# Shaping a minibinder against a DNAJC9 HTH domain-containing protein

Our starting design was a helical minibinder of 84 residues, set against a DNAJC9 HTH domain-containing protein from Ascaridoidea, or possibly one domain of it.

Target sequence: DDVNWEERWRAMFKKVTKEDIQSFVEQYKESGEERKAIKESYVKNKGDVGKIMMDVIGLTYEDEDRVRAIIDEMIEKGELKASKRYVAEPAARREKRRKAGEKEAKEAEEALREIAAKEKHWRFEGSDNETTVG

Starting binder: SEEQERLIRFLEILIRVVDEFLERIKDPNSRARLREFREVVVEMRDSGGEEDFDEILLFLFKAKNNSKLMRVVFEEALSRLERQ

Predicted structure:
């Protein structure tokens, strides 16, 4: 067995922080790997931006303008063909995606606050000696 | 192995966190995404094979970065793992 699974596990789960996660995402965005994935997804999905946004790793609704700029560049350079589906996508479909993403993010943050508050509440009630938050 | 058990433990934490979000998330599309994710994680836990280790890690990383909802789910799961 060529693979040291313990080392890989440690590398992946050793003190993963918000900063580690953010750094990786930032390195991937606008990378050659991301660009290739967008190109391949565009061809596979025949220019359907909604499907591309779901198909390519790491994209959220906030990335759509950037992704469209990358696709437009590839079309201008002749790397991709301008499909009718891509060029003629209604503004209403774009807006629907944006609103759905915003709604998802708002609800997720609210749910997280409730879950985190529940965890803090249990810790607070469990000790006279601990500093209470608030 | 010990490494397999640690990965399985994280997957179990992740499933529980997803279930807690499902108790609170109302949007049907978000719920569908959480349920689909949950099904895959359960399948990975049950299969647990060492041959799938890198594939499991890559899948989890891709899922974490696929939406704001998934990011917060993973943040909570990782926080719980760190407390163990």
């Amino acid at each position: 067995d060529d693979v040291n699974w313990e080392e890989r596990w440690r590398a992946m789960f050793k003190k993963v922080t918000k900063e580690d996660i953010q750094s990786f995402v930032e390195q991937y965005k606008e990378s050659g790997e991301e660009r290739k994935a967008i190109k391949e997804s565009y061809v596979k999905n025949k220019g359907d931006v909604g499907k591309i946004m779901m198909d390519v790793i790491g994209l959220t609704y906030e990335d759509e303008d950037r992704v469209r700029a990358i696709i437009d560049e590839m079309i201008e350079k002749g790397e991709l063909k301008a499909s009718k589906r891509y060029v003629a996508e209604p503004a209403a479909r774009r807006e629907k995606r944006r609103k759905a993403g915003e709604k998802e993010a708002k609800e997720a943050e609210e749910a997280l606050r409730e879950i985190a508050a529940k965890e803090k509440h249990w810790r607070f009630e469990g000790s006279d000696n601990e500093t209470t938050v608030g | 192995s010990e490494e397999q058990e640690r990965l399985i433990r994280f997957l179990e934490i992740l499933i529980r966190v997803v279930d807690e979000f499902l108790e609170r998330i109302k949007d049907p599309n978000s719920r569908a995404r959480l349920r689909e994710f949950r099904e895959v994680v359960v399948e990975m836990r049950d299969s647990g094979g060492e041959e799938d280790f890198d594939e499991i890690l890559l899948f989890l990383f891709k899922a974490k970065n696929n939406s704001k909802l998934m990011r917060v789910v993973f943040e909570e799961a990782l926080s719980r793992l760190e407390r163990q």

The binder lay across two parts of the target. Its Phe21, Arg24, Leu69 and Val72 met a helical face running through the target's Ala108, Ala111, Leu112 and Ile115, with salt bridges around the edges. Its Leu7, Phe10, Leu57 and Leu81 gathered around the target's Phe13.

Every structure and binding effect you will meet here was computed, and none was measured. Each design added substitutions to the best binder so far, which I'll call the reference.

## Glu20→Gln/Asn65→Ser

Glu20→Gln/Asn65→Ser was predicted to strengthen binding. In the first helix, neutral Gln20 settled against the target's Ile115, which the glutamate had only grazed. Ser65, in a loop, came to rest on the target's Ile57. The binder also shifted and reached the target's Arg10, so I can't credit either substitution alone. This design became the reference.

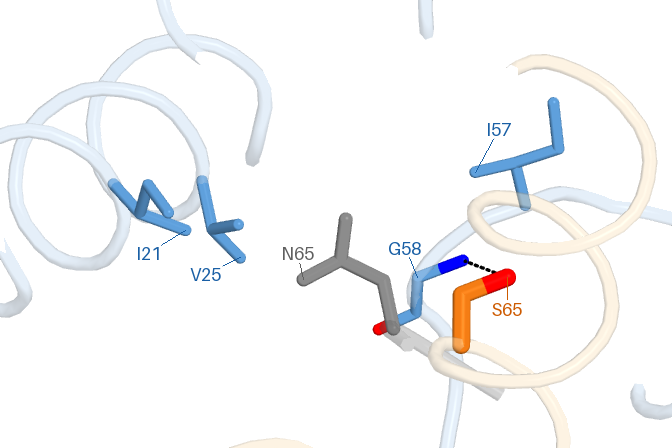
Asn65→Ser near the target's Ile57 and Gly58, with the old side chain gray, the new one orange and target residues blue. In every panel, a dashed line is a polar contact in that particular model; some don't hold up in repeat predictions, and the text doesn't count them.

## Glu82→Ser

Glu82→Ser left predicted binding about the same. In the fourth helix, the glutamate had touched the target's Thr17 and hydrogen-bonded to its Lys18 backbone, but sat near its like-charged Glu19. Serine gave up the contacts and the repulsion together, which may have cancelled out. The reference stayed.

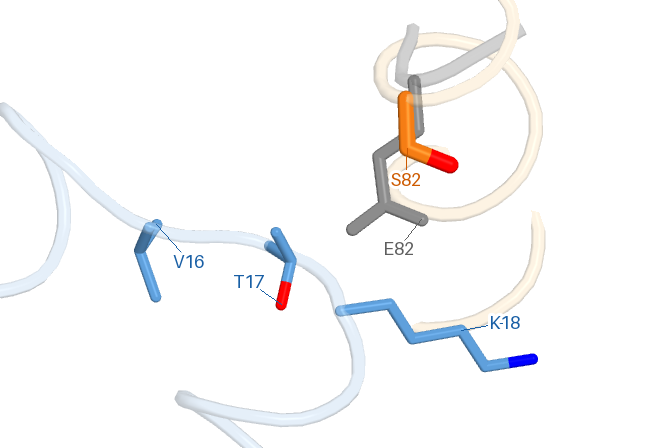
Glu82→Ser beside the target's Val16, Thr17 and Lys18.

## Phe10→Trp

With Phe10→Trp, the design came out ahead in the prediction. Yet phenylalanine, in the first helix, had rested on the target's Phe13, while tryptophan found no lasting partner. The binder moved and shed other contacts too, so the contacts don't explain the gain. Trp10 was carried forward.

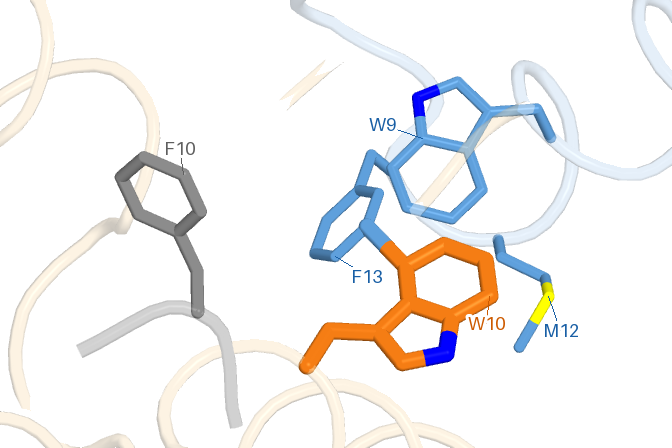
Phe10→Trp near the target's Trp9, Met12 and Phe13.

## Arg33→Lys

Arg33→Lys, in the second helix, made no real difference to the ranking. Arginine had no consistent partner in this reference, whereas lysine formed a salt bridge with the target's Glu104. Such bridges compete with water, which may be why this one bought so little. Arg33 remained.

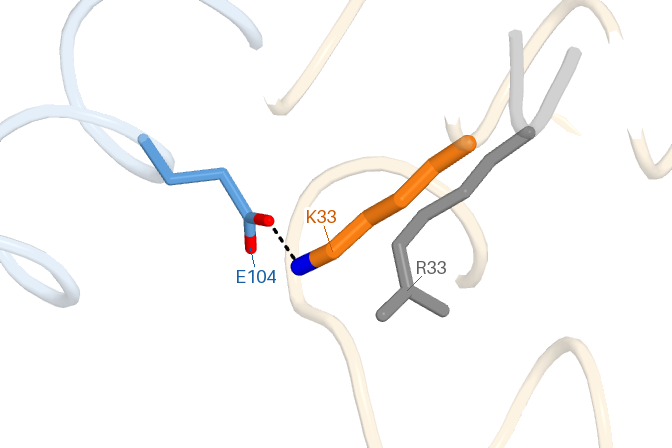
Arg33→Lys with the target's Glu104.

## Trp10→Phe/Arg71→Gln

Trp10→Phe/Arg71→Gln was predicted to weaken binding. Phe10 regained the target's Phe13. In the fourth helix, however, Arg71 had hydrogen-bonded to the backbone of the target's Gly58, and glutamine merely brushed its Thr60. As the binder shifted, its Ser65 and Asn66 also lost bonds to that target loop, though Asn66 found a new one. Either substitution could have been responsible, and neither was kept.

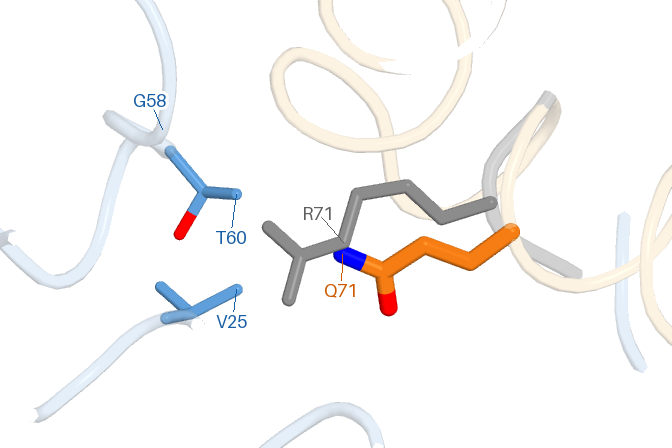
Arg71→Gln near the target's Val25, Gly58 and Thr60.

## Arg6→Glu/Glu82→Ile/Gln84→Glu

Arg6→Glu/Glu82→Ile/Gln84→Glu ranked lower and was set aside. Positions 6 and 84, near the binder's two ends, held no firm contact before or after, and Ile82 removed a repulsion with the target's Glu19. The binder repositioned, but the contacts offer no clear cause.

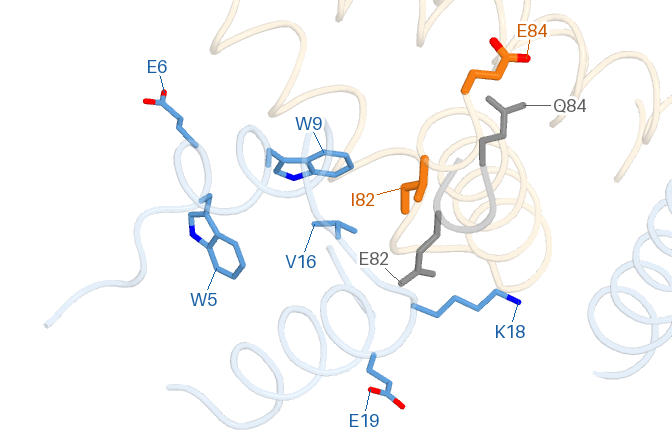
Glu82→Ile/Gln84→Glu with the target's Trp9, Val16, Lys18 and Glu19.

## Leu78→Ala

For Leu78→Ala, the prediction was essentially unchanged. This fourth-helix leucine had only skimmed the target's Thr17, Lys18 and Ile21, and alanine still skimmed Thr17. There was probably little packing to lose, and the binder traded contacts elsewhere as it moved. Leu78 stayed.

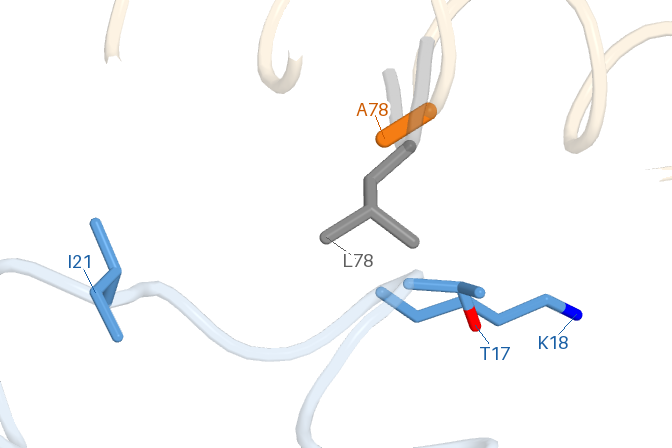
Leu78→Ala beside the target's Thr17, Lys18 and Ile21.

## Arg6→Lys/Ile25→Leu

Arg6→Lys/Ile25→Leu was predicted to impair binding severely. Position 6 stayed clear of the target. Ile25, in the loop after the first helix, had lain against the target's Glu107 and Ala111, but leucine kept only Glu107. The binder's Lys68 also lost a backbone hydrogen bond to the target's Glu104. Isoleucine's branching may fit better here, though the pair doesn't isolate that. Both were dropped.

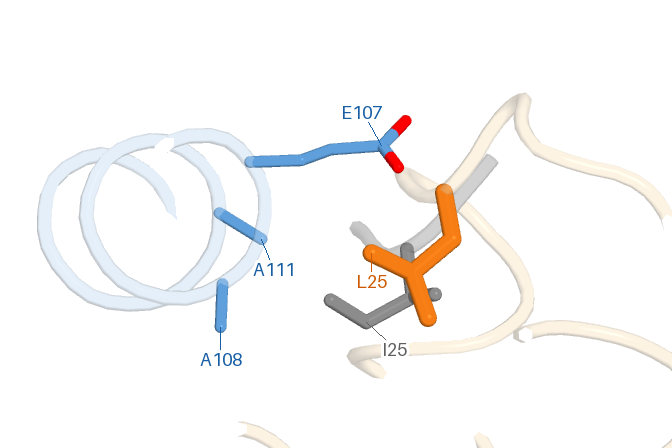
Ile25→Leu against the target's Glu107, Ala108 and Ala111.

## Arg71→His

Arg71→His came out behind in the prediction. Histidine lost arginine's hydrogen bond to the target's Gly58, and the binder's Asn66 let go of the target's Leu59 backbone. Like glutamine, histidine may simply be too short. Arginine was retained, despite lying near the target's positive Lys29.

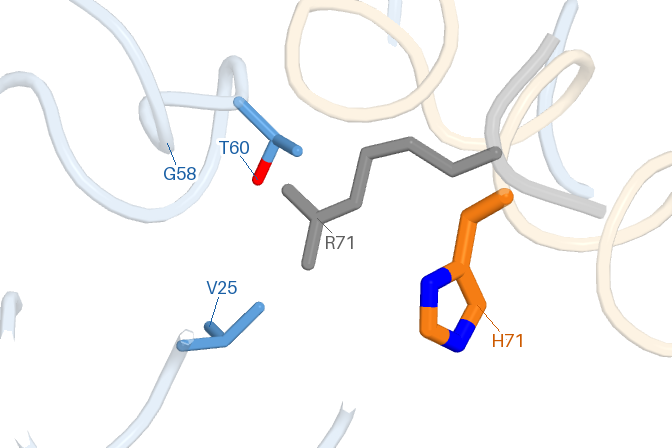
Arg71→His near the target's Val25, Gly58 and Thr60.

## Glu76→Arg

Glu76→Arg was predicted to destabilize the complex. Both residues leaned on the target's Leu112 from the fourth helix, and arginine added a salt bridge to its Glu119. But the binder shifted, and its Lys68 left the target's Thr60. Perhaps the rearrangement cost more than the bridge returned. The reference held.

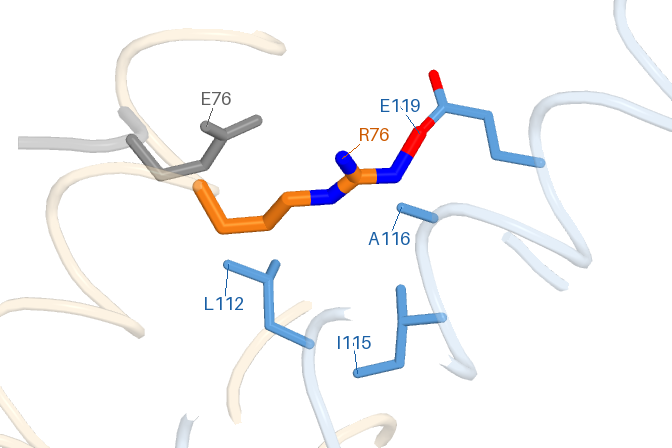
Glu76→Arg with the target's Leu112, Ile115 and Glu119.

## Asp52→Glu/Glu75→Leu/Ser79→Glu

Asp52→Glu/Glu75→Leu/Ser79→Glu was predicted to stabilize the complex. Loop position 52 remained out of contact. In the fourth helix, Leu75 kept glutamate's contact with the target's Lys18 and added its Ile21. Glu79 packed against that lysine and formed a salt bridge, where serine had hardly reached. Notice how this suits lysine, with a hydrophobic neighbor for its stem and an acid for its tip. That is a plausible reason, though no substitution was tested alone. All three entered the reference.

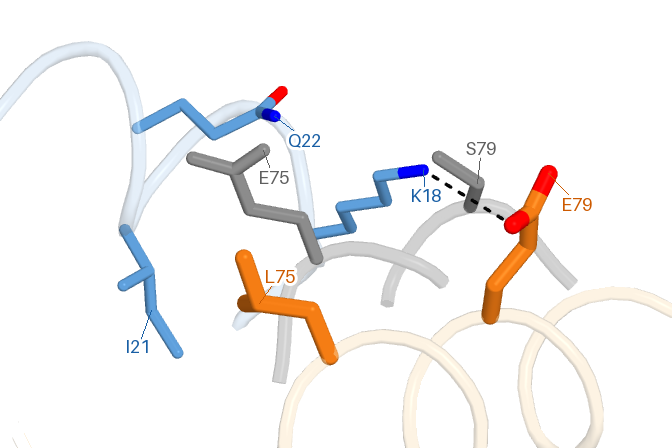
Glu75→Leu/Ser79→Glu beside the target's Lys18, Ile21 and Gln22.

## Ile25→Lys

Ile25→Lys ranked far lower. Lysine kept isoleucine's contact with the target's Glu107 and even added a salt bridge. Meanwhile, the binder's Lys26 and Asp27 both lost their backbone hydrogen bonds to Glu107, and Asp27 now faced its negative charge. I would infer that isoleucine helps seat this loop, which also fits the leucine design. Ile25 was kept.

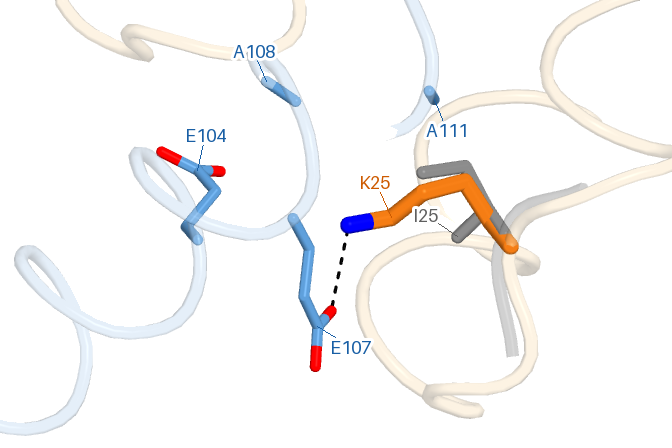
Ile25→Lys among the target's Glu104, Glu107, Ala108 and Ala111.

## Glu2→Met/Arg71→His/Arg80→Met

Predicted binding weakened with Glu2→Met/Arg71→His/Arg80→Met. Position 2 made no lasting contact, and position 80 only brushed the target with either side chain. His71 again lacked the bond to the target's Gly58. Since histidine alone had ranked lower, it was the likeliest cause. None of these was adopted.

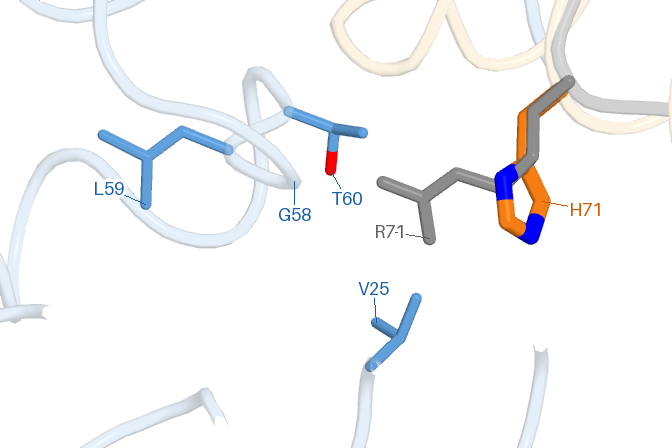
Arg71→His with the target's Val25, Gly58, Leu59 and Thr60.

## Arg6→Lys/Phe61→Leu

Arg6→Lys/Phe61→Leu fell far behind in the prediction. Lys6 moved from a glancing touch to packing on the target's Val16. In the third helix, Phe61 had spanned the target's Trp9, Ile21, Val25 and Ile57, while leucine reached only Trp9. An underfilled hydrophobic pocket is a natural reading, but Lys6 appeared in another steep decline and can't be cleared. The reference was unchanged.

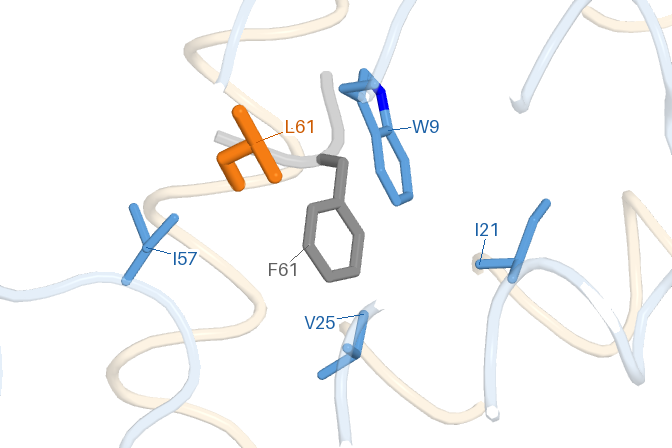
Phe61→Leu among the target's Trp9, Ile21, Val25 and Ile57.

## Asp54→Phe/Phe61→Arg/Ser65→Asp

Asp54→Phe/Phe61→Arg/Ser65→Asp was predicted to weaken binding sharply. Phe54, in the third helix, turned aspartate's faint contacts into packing on the target's Trp5. Arg61 lost all of phenylalanine's hydrophobic partners, as you might expect of a charged group. Asp65 touched the target's Ile57 but lacked serine's bond to its Gly58, and the binder shifted. The vacated pocket probably contributed, though the effects can't be separated. This design was discarded.

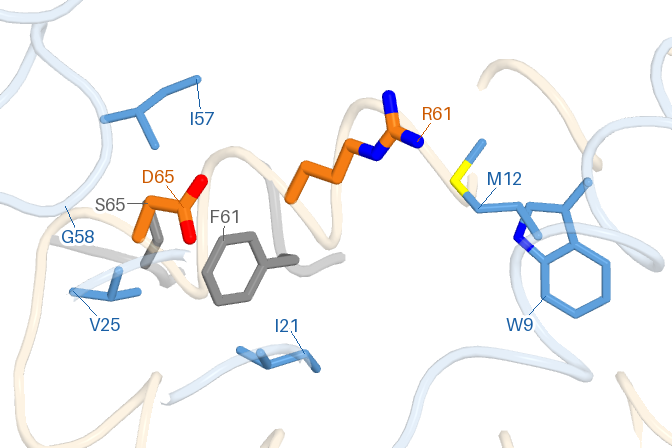
Phe61→Arg/Ser65→Asp near the target's Trp9, Ile21, Val25, Ile57 and Gly58.

## Glu3→Arg/Asn66→Gly

Glu3→Arg/Asn66→Gly was predicted to impair binding. Near the start of the first helix, position 3 barely met the target either way. The loop residue Asn66 had hydrogen-bonded to the backbone of the target's Met53, Val56 and Leu59 and rested on its Met54. Glycine, with no side chain, bonded only to Leu59. That loss seems the likelier cause, though it wasn't isolated, and the reference stood.

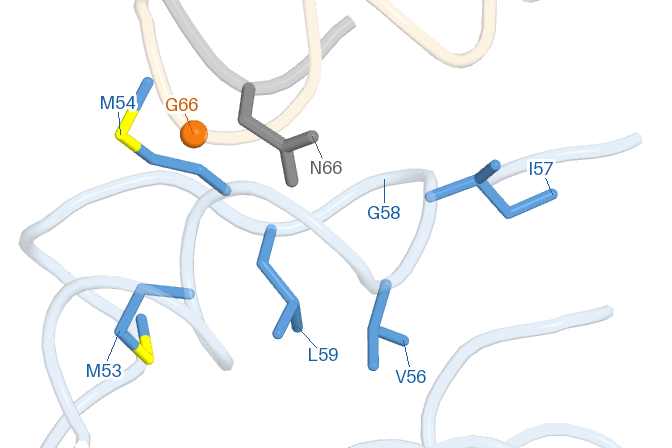
Asn66→Gly beside the target's Met53, Met54, Val56 and Leu59.

## The resulting binder

The best design carried Phe10→Trp/Glu20→Gln/Asp52→Glu/Asn65→Ser/Glu75→Leu/Ser79→Glu. It ranked far higher than the start, and its interface was predicted with confidence.

Final binder: SEEQERLIRWLEILIRVVDQFLERIKDPNSRARLREFREVVVEMRDSGGEEEFDEILLFLFKAKSNSKLMRVVFLEALERLERQ

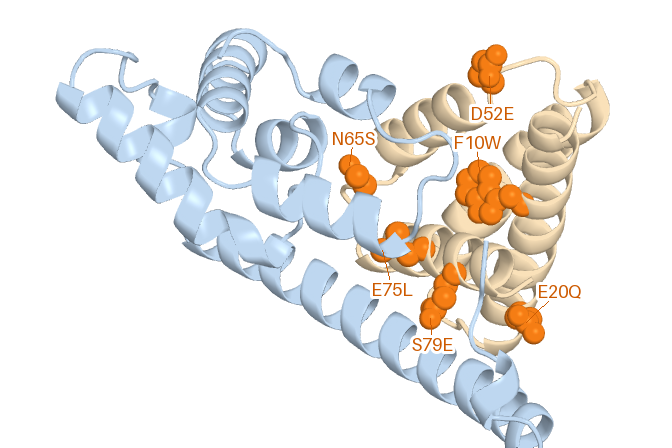
The whole final complex, with the target pale blue, the binder pale orange and side chains that differ from the start as orange spheres.

## What the predictions favor

So what does this target want? The predictions favored a large aromatic residue at binder position 61, filling the pocket between the target's Trp9, Ile21, Val25 and Ile57. They favored hydrogen-bonding side chains along the target's loop around Gly58, supplied by the binder's Ser65, Asn66 and long Arg71.

On the target's helical face, the binder's hydrophobic Phe21, Leu69 and Val72 stayed in contact, although they were never varied. The favored design also had neutral Gln20 against the target's Ile115, and Ile25 beside the backbone bonds to its Glu107. At the target's Lys18, it paired hydrophobic Leu75 with acidic Glu79. Tryptophan was preferred at binder position 10, for reasons the contacts left open, while positions 33, 78 and 82 tolerated the single substitutions tried.

The predictions argued against shortening Arg71 or replacing Ile25 and, with less certainty about the individual causes, against shrinking or charging Phe61, stripping Asn66 or putting lysine at position 6. They also warned against chasing salt bridges: new ones from binder positions 25, 33 and 76 brought no predicted gain, and two came with a loss.